The target is the N-acetyltransferase YedL from Bordetella, or possibly one domain of it.

Target sequence: MELETAYWDGELVIAVQPREARMSHWIHAPRAWRSLDGQMLFDLTDSDWDLYGVSGDDEDCLVLALRRYPGAGPLVRLTIARGSLDMHLEGRSLPADDLLQQLQAWTDA

Starting nanobody, numbered sequentially rather than by an antibody scheme: QVQLVESGGGLVQAGGSLRLSCAASGIISSIVKMGWYRQAPGKERELVAGIHVRLGSPYYADSVKGRFTISRDNAKNTVYLQMNSLKPEDTAVYYCAAESEETGYPYYWGQGTQVTVSS

Backbone model:
């Protein structure tokens, strides 16, 4: 069952879908969209990316901490700006619809 | 650096209810997930239910969906498992487990609490 959280008076919705993972584990894969028109910012629900938390200042941006399951790899920070909903991955600007590809590139050794 | 203490197990008749508690102590600020596993005699340990303690999102194994509810008391750093409509096949030792940011998997474990469901 998906849990939805709205931010900034409903401008942005982030949902997590709990999913069983191998080795008797579970992850909370996220997706996000703009509430006004339903336009998807990203959808990681079919991926191995686990949302460890949403932190944010109160008014300017949110920070999502993401980790690729399995293992104890580094947390990767995705920021989303209020208003514009511009995304940055570890400070680098992201094109729309490219998050999964950029996350894969970030974590490849 | 994290200790988990379970309580609430016992003997109950089929169709009955029990509530398990897991209190976390120590360096708990980095804990992200807490969950319940169970192990019946001669069987492998299996995941029952989990909760993302930062997001509040629960997960349930198919065998317990609709009967068990996991919840958290943020003020007490305690996770609960409400077990309703219990069946003899729910008989097991129930273990609380926790994952931190550093571990990325369930690393901390309690000592377990016995649940016995009689027919």

All structures and effects described here come from computation, not experiment.

## Trial 1: position 57

What p.Ser57Lys does to predicted binding, relative to the starting design, is reduce it sharply. The binder's Ser57, in CDR2, rests against target Leu3 and hydrogen-bonds to target His28. The variant cannot be placed reliably on the target, so there are no new contacts to inspect. A long, charged side chain may be hard to accommodate with these particular neighbours.

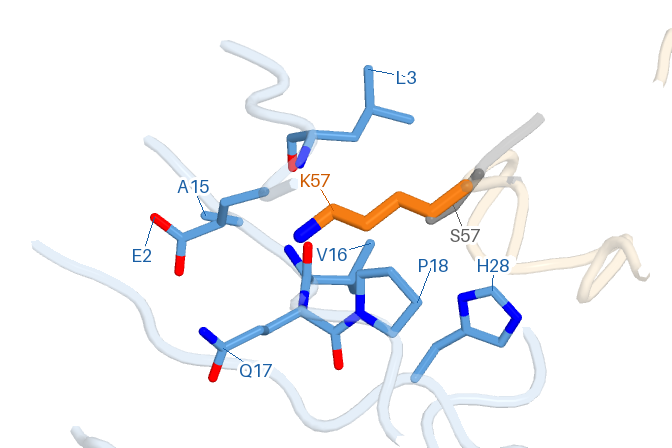
p.Ser57Lys laid onto the earlier pose near target Leu3, Val16 and His28, with the old side chain gray, the new one orange and target residues blue. Here and below, any dashes link polar atoms that lie close in one sampled model; the description keeps to bonds found in a majority of the models.

## Trial 2: positions 33, 56 and 59

Together, p.Lys33Ser, p.Gly56Lys and p.Tyr59Phe seem to hurt predicted binding badly. Binder Lys33, in CDR1, forms a salt bridge with target Asp50 and hydrogen-bonds to His25 and the Trp26 backbone. In CDR2, Gly56 only grazes target Leu3, while Tyr59 lies against Pro18, Arg19, Glu20 and Trp26 and hydrogen-bonds to Glu20.

No dependable binding mode emerges. Serine cannot make the salt bridge and phenylalanine lacks tyrosine's hydroxyl, but no single change can be blamed.

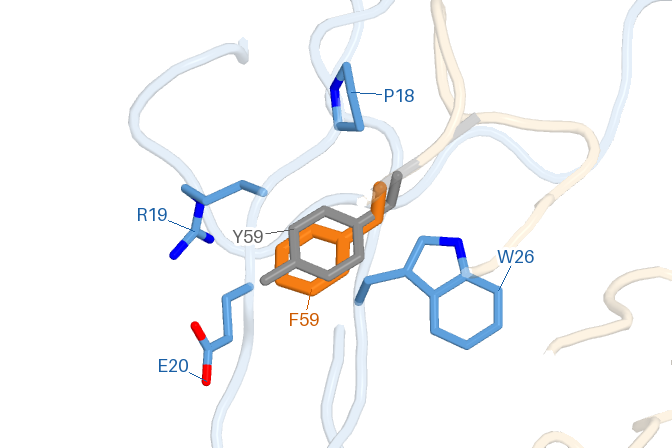
p.Tyr59Phe laid onto the earlier pose, with target Pro18, Arg19, Glu20 and Trp26.

## Trial 3: positions 59, 101 and 104

Predicted binding after p.Tyr59Trp, p.Glu101Asp and p.Gly104Leu: reduced. Binder Trp59 covers the same target residues as the tyrosine but drops the Glu20 hydrogen bond. In CDR3, Asp101 keeps its backbone bond to target Arg67 and its contact with Leu75, and adds Tyr52. Leu104 finds no lasting partner where glycine brushed the surface, and binder Pro106 leaves target His25. Replacing a flexible glycine may disturb the loop, though the three effects cannot be separated.

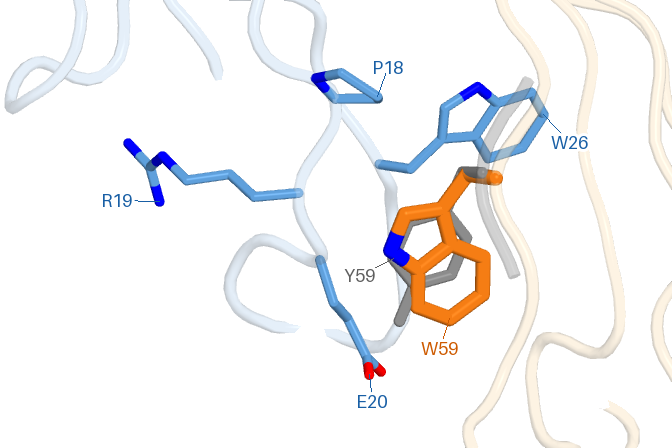
p.Tyr59Trp with target Pro18, Arg19, Glu20 and Trp26.

## Trial 4: position 106

The short version for p.Pro106Phe: likely no change in predicted binding. The binder's CDR3 proline touches target His25, and phenylalanine reaches both His25 and Trp26. The larger ring fits, but its extra contact brings no evident benefit, so the starting sequence remains the working design.

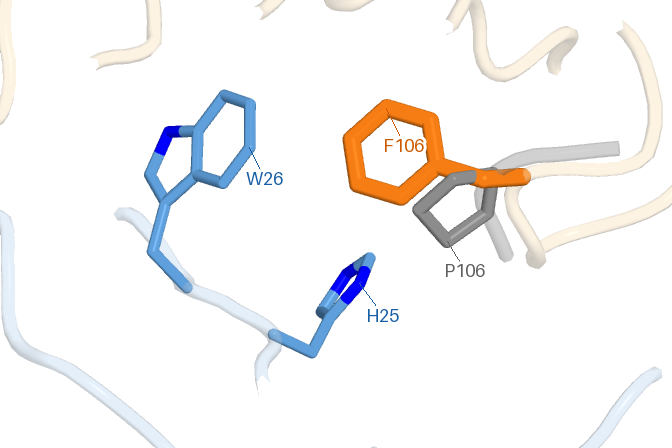
p.Pro106Phe with target His25 and Trp26.

## Trial 5: positions 32, 51 and 57

With p.Val32Ile, p.Ile51Ala and p.Ser57Asn, predicted binding weakens. Binder Ile32 meets target Tyr52 as valine does, and position 51 stays at the fringe of target Trp26. Asn57 keeps target Leu3, adds Pro18, hydrogen-bonds to the Met1 and Val16 backbones, and binds His28 through its own backbone. Meanwhile, binder Leu55 loses target Val16.

The contacts do not readily explain the decline. Shrinking Ile51 might loosen the nanobody's own packing beneath CDR2, but that change is not tested alone.

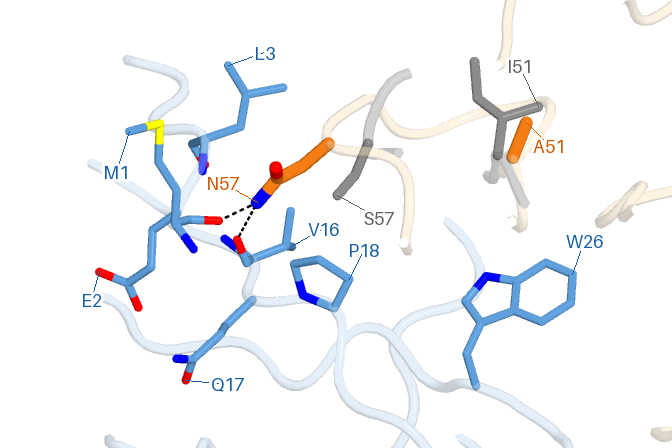
p.Ser57Asn and p.Ile51Ala with target residues including Met1, Leu3, Val16, Pro18 and Trp26.

## Trial 6: position 54

Versus the working design, the p.Arg54Leu variant is predicted to be a much weaker binder. Arg54, in the binder's CDR2, hydrogen-bonds to the backbone of target Tyr52, whereas leucine hardly reaches Tyr52 or Gly53. The bonds from binder Lys33 to target His25 and from binder Ser57 to target His28 also disappear. Arginine's reach and polar tip may help seat the loop against this strand.

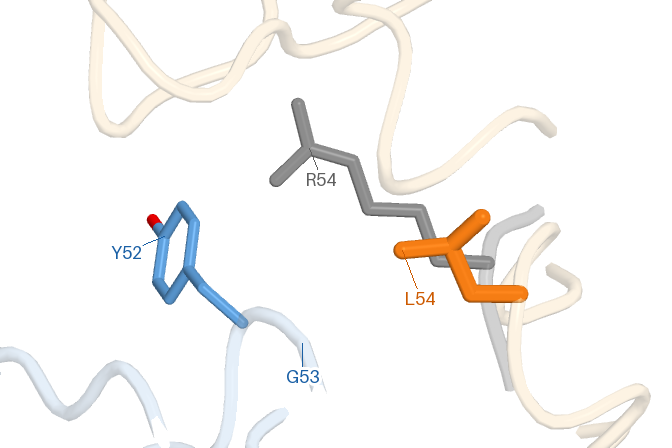
p.Arg54Leu with target Tyr52 and Gly53.

## Trial 7: position 99

What p.Glu99Ala does to modelled binding is lower it greatly. Binder Glu99, in CDR3, sits close to the like-charged target Asp50, yet it hydrogen-bonds to His25 and Tyr52 and lies against the latter. Alanine holds no stable contact, and binder Lys33, Arg54 and Ser57 each lose a hydrogen bond too. The glutamate appears to support a polar network worth more than any repulsion it causes.

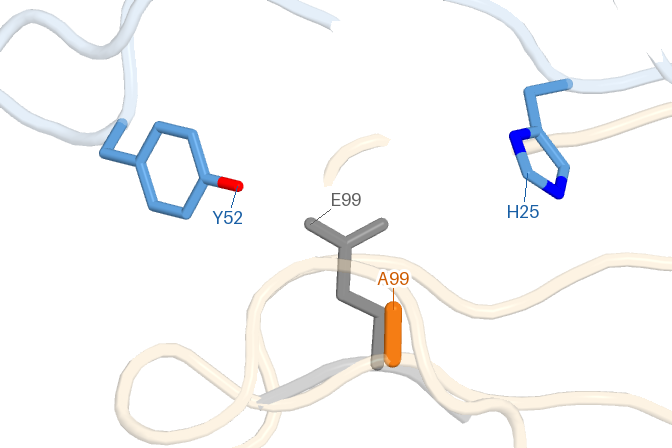
p.Glu99Ala with target His25 and Tyr52.

## Trial 8: position 54

The p.Arg54Tyr change seems to hurt considerably in the prediction. Binder Tyr54 settles on target Gly53 without arginine's bond to the Tyr52 backbone. Binder Lys33 and Tyr59 gain target His28, but Lys33 gives up its His25 bond and Trp26 packing, and framework Tyr37 no longer packs against target Ser24. Neither leucine nor tyrosine engages target Tyr52 well, which suggests that bulk cannot substitute for a long, flexible, charged side chain.

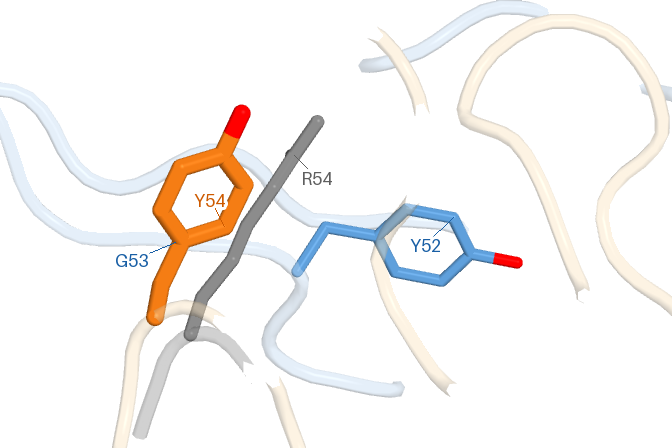
p.Arg54Tyr with target Tyr52 and Gly53.

## Trial 9: positions 35, 57 and 59

Predicted binding after p.Gly35Met, p.Ser57Lys and p.Tyr59Trp: improved. Binder Lys57 stays against target Leu3 and hydrogen-bonds to the Glu4 backbone instead of His28. Trp59 leaves target Arg19 and Glu20 and spans Pro18, Trp26 and His28, a patch of rings suited to a broad indole. Binder Lys33 shifts from target His25 and the Trp26 side chain toward His28. Arg54 now leans on target Tyr52 without its backbone bond, so that bond is apparently dispensable.

Met35, in CDR1, has no persistent target contact and may act by supporting nearby binder side chains. Lys57 and Trp59 each appeared earlier in poorer variants, so context evidently matters, and no one change earns the credit. All three enter the working design.

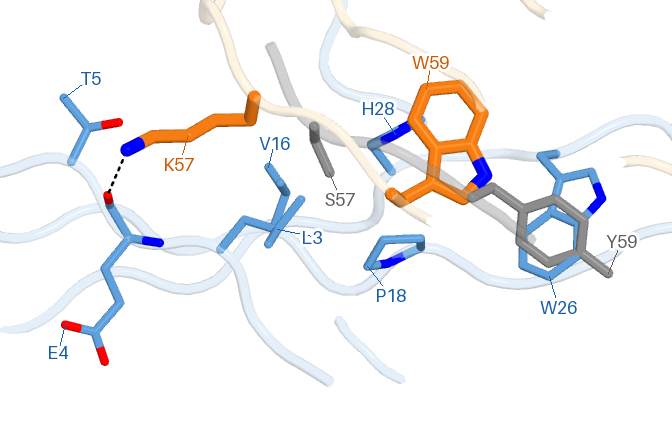
p.Tyr59Trp and p.Ser57Lys with target residues including Leu3, Glu4, Pro18, Trp26 and His28.

## Trial 10: position 52

The short version for p.His52Tyr: likely far worse predicted binding. The binder's His52, in CDR2, nestles against target His28 and Tyr52 and hydrogen-bonds to the Leu51 backbone. With tyrosine, the complex has no trustworthy arrangement. The longer side chain probably crowds this pocket and cannot reproduce the bond from histidine's compact ring.

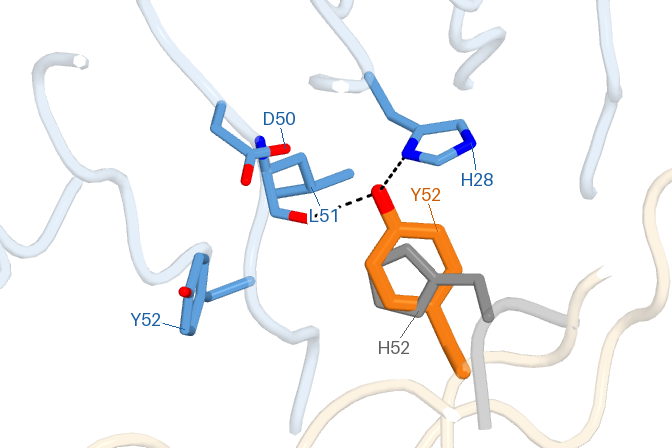
p.His52Tyr with target His28, Asp50, Leu51 and Tyr52.

## Trial 11: position 106

With p.Pro106Ile, predicted binding improves. Binder Ile106 gives up proline's contact with target His25 and makes no regular contact of its own. Its neighbour Tyr105, however, gains a backbone hydrogen bond to target His25, contact with Ile27 and a hydrogen bond to Asp50.

The benefit looks indirect. Phenylalanine also removed the proline but was neutral, so isoleucine's branched shape may favor a CDR3 conformation that presents Tyr105. The change joins the working design.

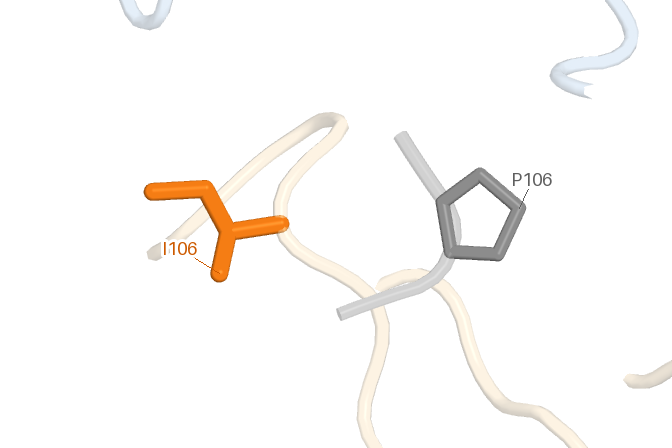
p.Pro106Ile with the old binder laid onto the new pose, where no target residue is close enough to be drawn.

## Trial 12: position 107

Versus the working design, the p.Tyr107Phe variant is expected to be by far the weaker binder. Tyr107, in the binder's CDR3, lies against target His25 and hydrogen-bonds to the Trp26 backbone. Phenylalanine touches Ser24 and His25 but loses that bond. Binder Glu99 also lets go of target Tyr52, and Glu101 loses its bond to Arg67. New hydrogen bonds from binder Tyr37 and Arg54 do not compensate, suggesting that the missing hydroxyl anchors the loop.

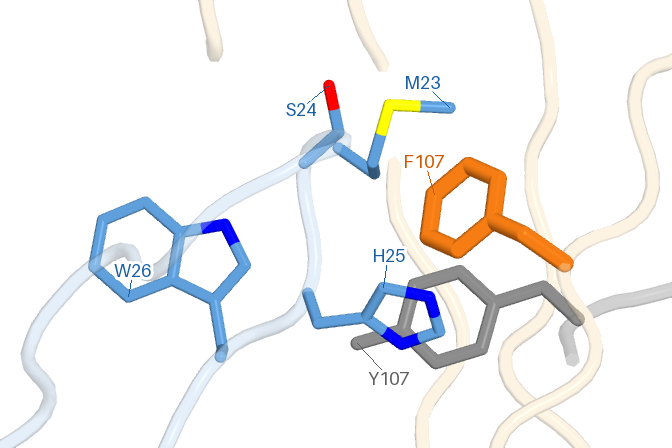
p.Tyr107Phe with target Met23, Ser24, His25 and Trp26.

## Trial 13: position 105

What p.Tyr105Trp does to predicted binding is essentially nothing. Binder Tyr105 reaches target His25, Ile27, Asp50, Arg67, Tyr69 and Pro70. Tryptophan leaves His25 and Ile27 and touches Asp50 without bonding to it, but spreads from Arg67 to Gly71 and hydrogen-bonds to the Arg68 and Gly71 backbones. Elsewhere, binder Glu99 loses its bond to target Tyr52, and Lys33 nears the like-charged target Arg67. Gains and losses seem to cancel, and tyrosine stays.

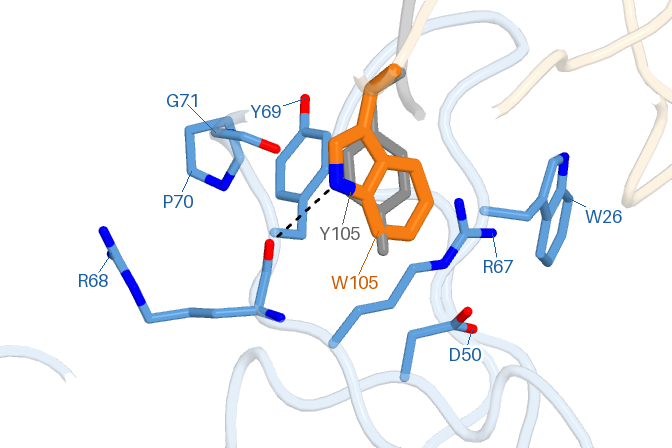
p.Tyr105Trp with target Trp26, Asp50 and the stretch from Arg67 to Gly71.

## Trial 14: positions 55, 57 and 104

Combined, p.Leu55Arg, p.Lys57Ile and p.Gly104Ala seem to hurt predicted binding severely. Binder Leu55 sits on target Val16 and Leu51, Lys57 bonds to the Glu4 backbone, and Gly104 skims Tyr52 and Arg67. The variant yields no credible complex. Putting a charge on a hydrophobic patch is one plausible cause, but the lost lysine bond or a stiffer CDR3 could also contribute.

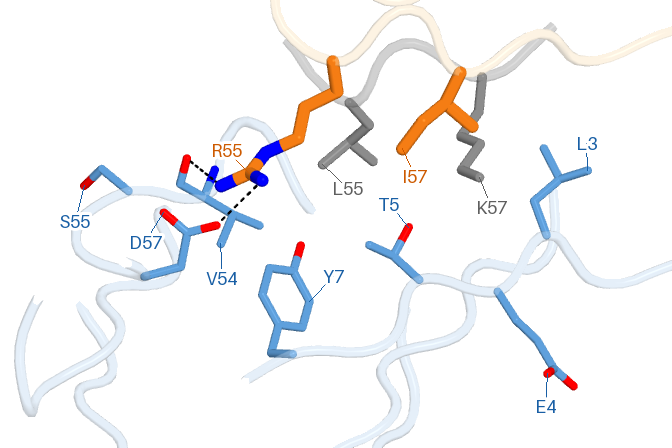
p.Leu55Arg and p.Lys57Ile with target residues including Leu3, Glu4, Thr5, Val54 and Asp57.

## Trial 15: position 52

Predicted binding after p.His52Tyr, now alongside Ile106: greatly reduced. Binder His52 still touches target His28 and Tyr52 and bonds to the Leu51 backbone, and the variant again lacks a convincing placement. The repeated result points to a local misfit that the CDR3 change does not relieve.

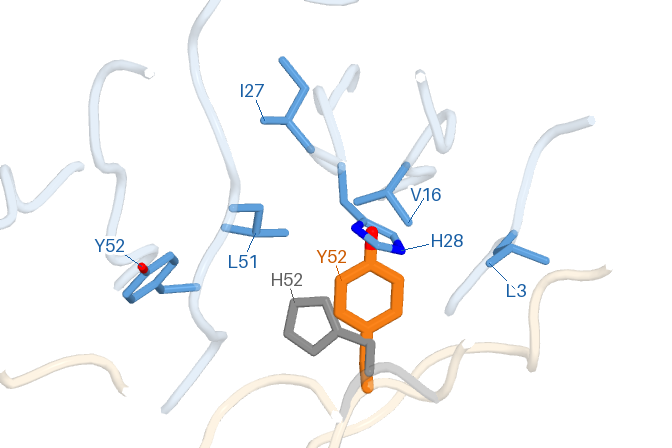
p.His52Tyr laid onto the earlier pose, with target residues including His28, Leu51 and Tyr52.

## Trial 16: positions 57, 59 and 101

The short version for p.Lys57Ser, p.Trp59Tyr and p.Glu101Ala: likely much worse predicted binding. Binder Ser57 keeps target Leu3 but loses the Glu4 bond, and Tyr59 touches the same residues as tryptophan with a smaller ring. Ala101 retains target Tyr52 and the backbone bond to Arg67 but no longer reaches Leu75. Binder Glu99 loses its packing against target Tyr52, and Tyr105 loses packing against His25 and Ile27. Both CDR2 and CDR3 appear to loosen, though the cost cannot be assigned to one change.

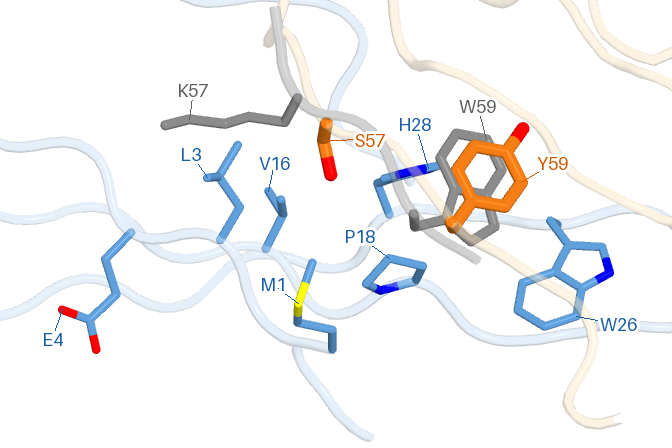
p.Trp59Tyr and p.Lys57Ser with target residues including Leu3, Glu4, Pro18, Trp26 and His28.

## What the target wants

The best design carries p.Gly35Met, p.Ser57Lys, p.Tyr59Trp and p.Pro106Ile. It is predicted to bind far better than the starting nanobody, with a confidently modelled interface.

Final sequence: QVQLVESGGGLVQAGGSLRLSCAASGIISSIVKMMWYRQAPGKERELVAGIHVRLGKPWYADSVKGRFTISRDNAKNTVYLQMNSLKPEDTAVYYCAAESEETGYIYYWGQGTQVTVSS

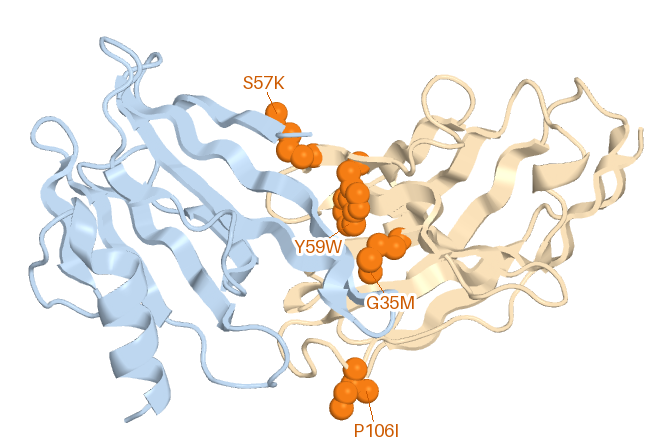
The final complex, with the target pale blue, the binder pale orange and side chains that differ from the start as orange spheres.

The predictions favor a binder that grips the target strands bearing Ser24 to His28 and Asp50 to Tyr52. At the centre, they favor binder Lys33 paired with target Asp50, a compact histidine at 52, and arginine at 54 and glutamate at 99 against target Tyr52. Binder Val32 and framework Tyr37 and Leu47 add supporting contacts.

In the binder's CDR2, the favored arrangement has hydrophobic Leu55 on target Val16 and Leu51, with Lys57 and Trp59 accompanied by Met35 in CDR1. In CDR3, it has Glu101 reaching target Leu75, tyrosine or tryptophan at 105, isoleucine at 106, and a tyrosine at 107 bonding to the target's Trp26 backbone.

The predictions argue against tyrosine at binder position 52, leucine or tyrosine at 54, alanine at 99, phenylalanine at 107, and introducing Lys57 alone. Removing Lys33, charging position 55 and replacing Gly104 also look risky, though each is tried only in combination.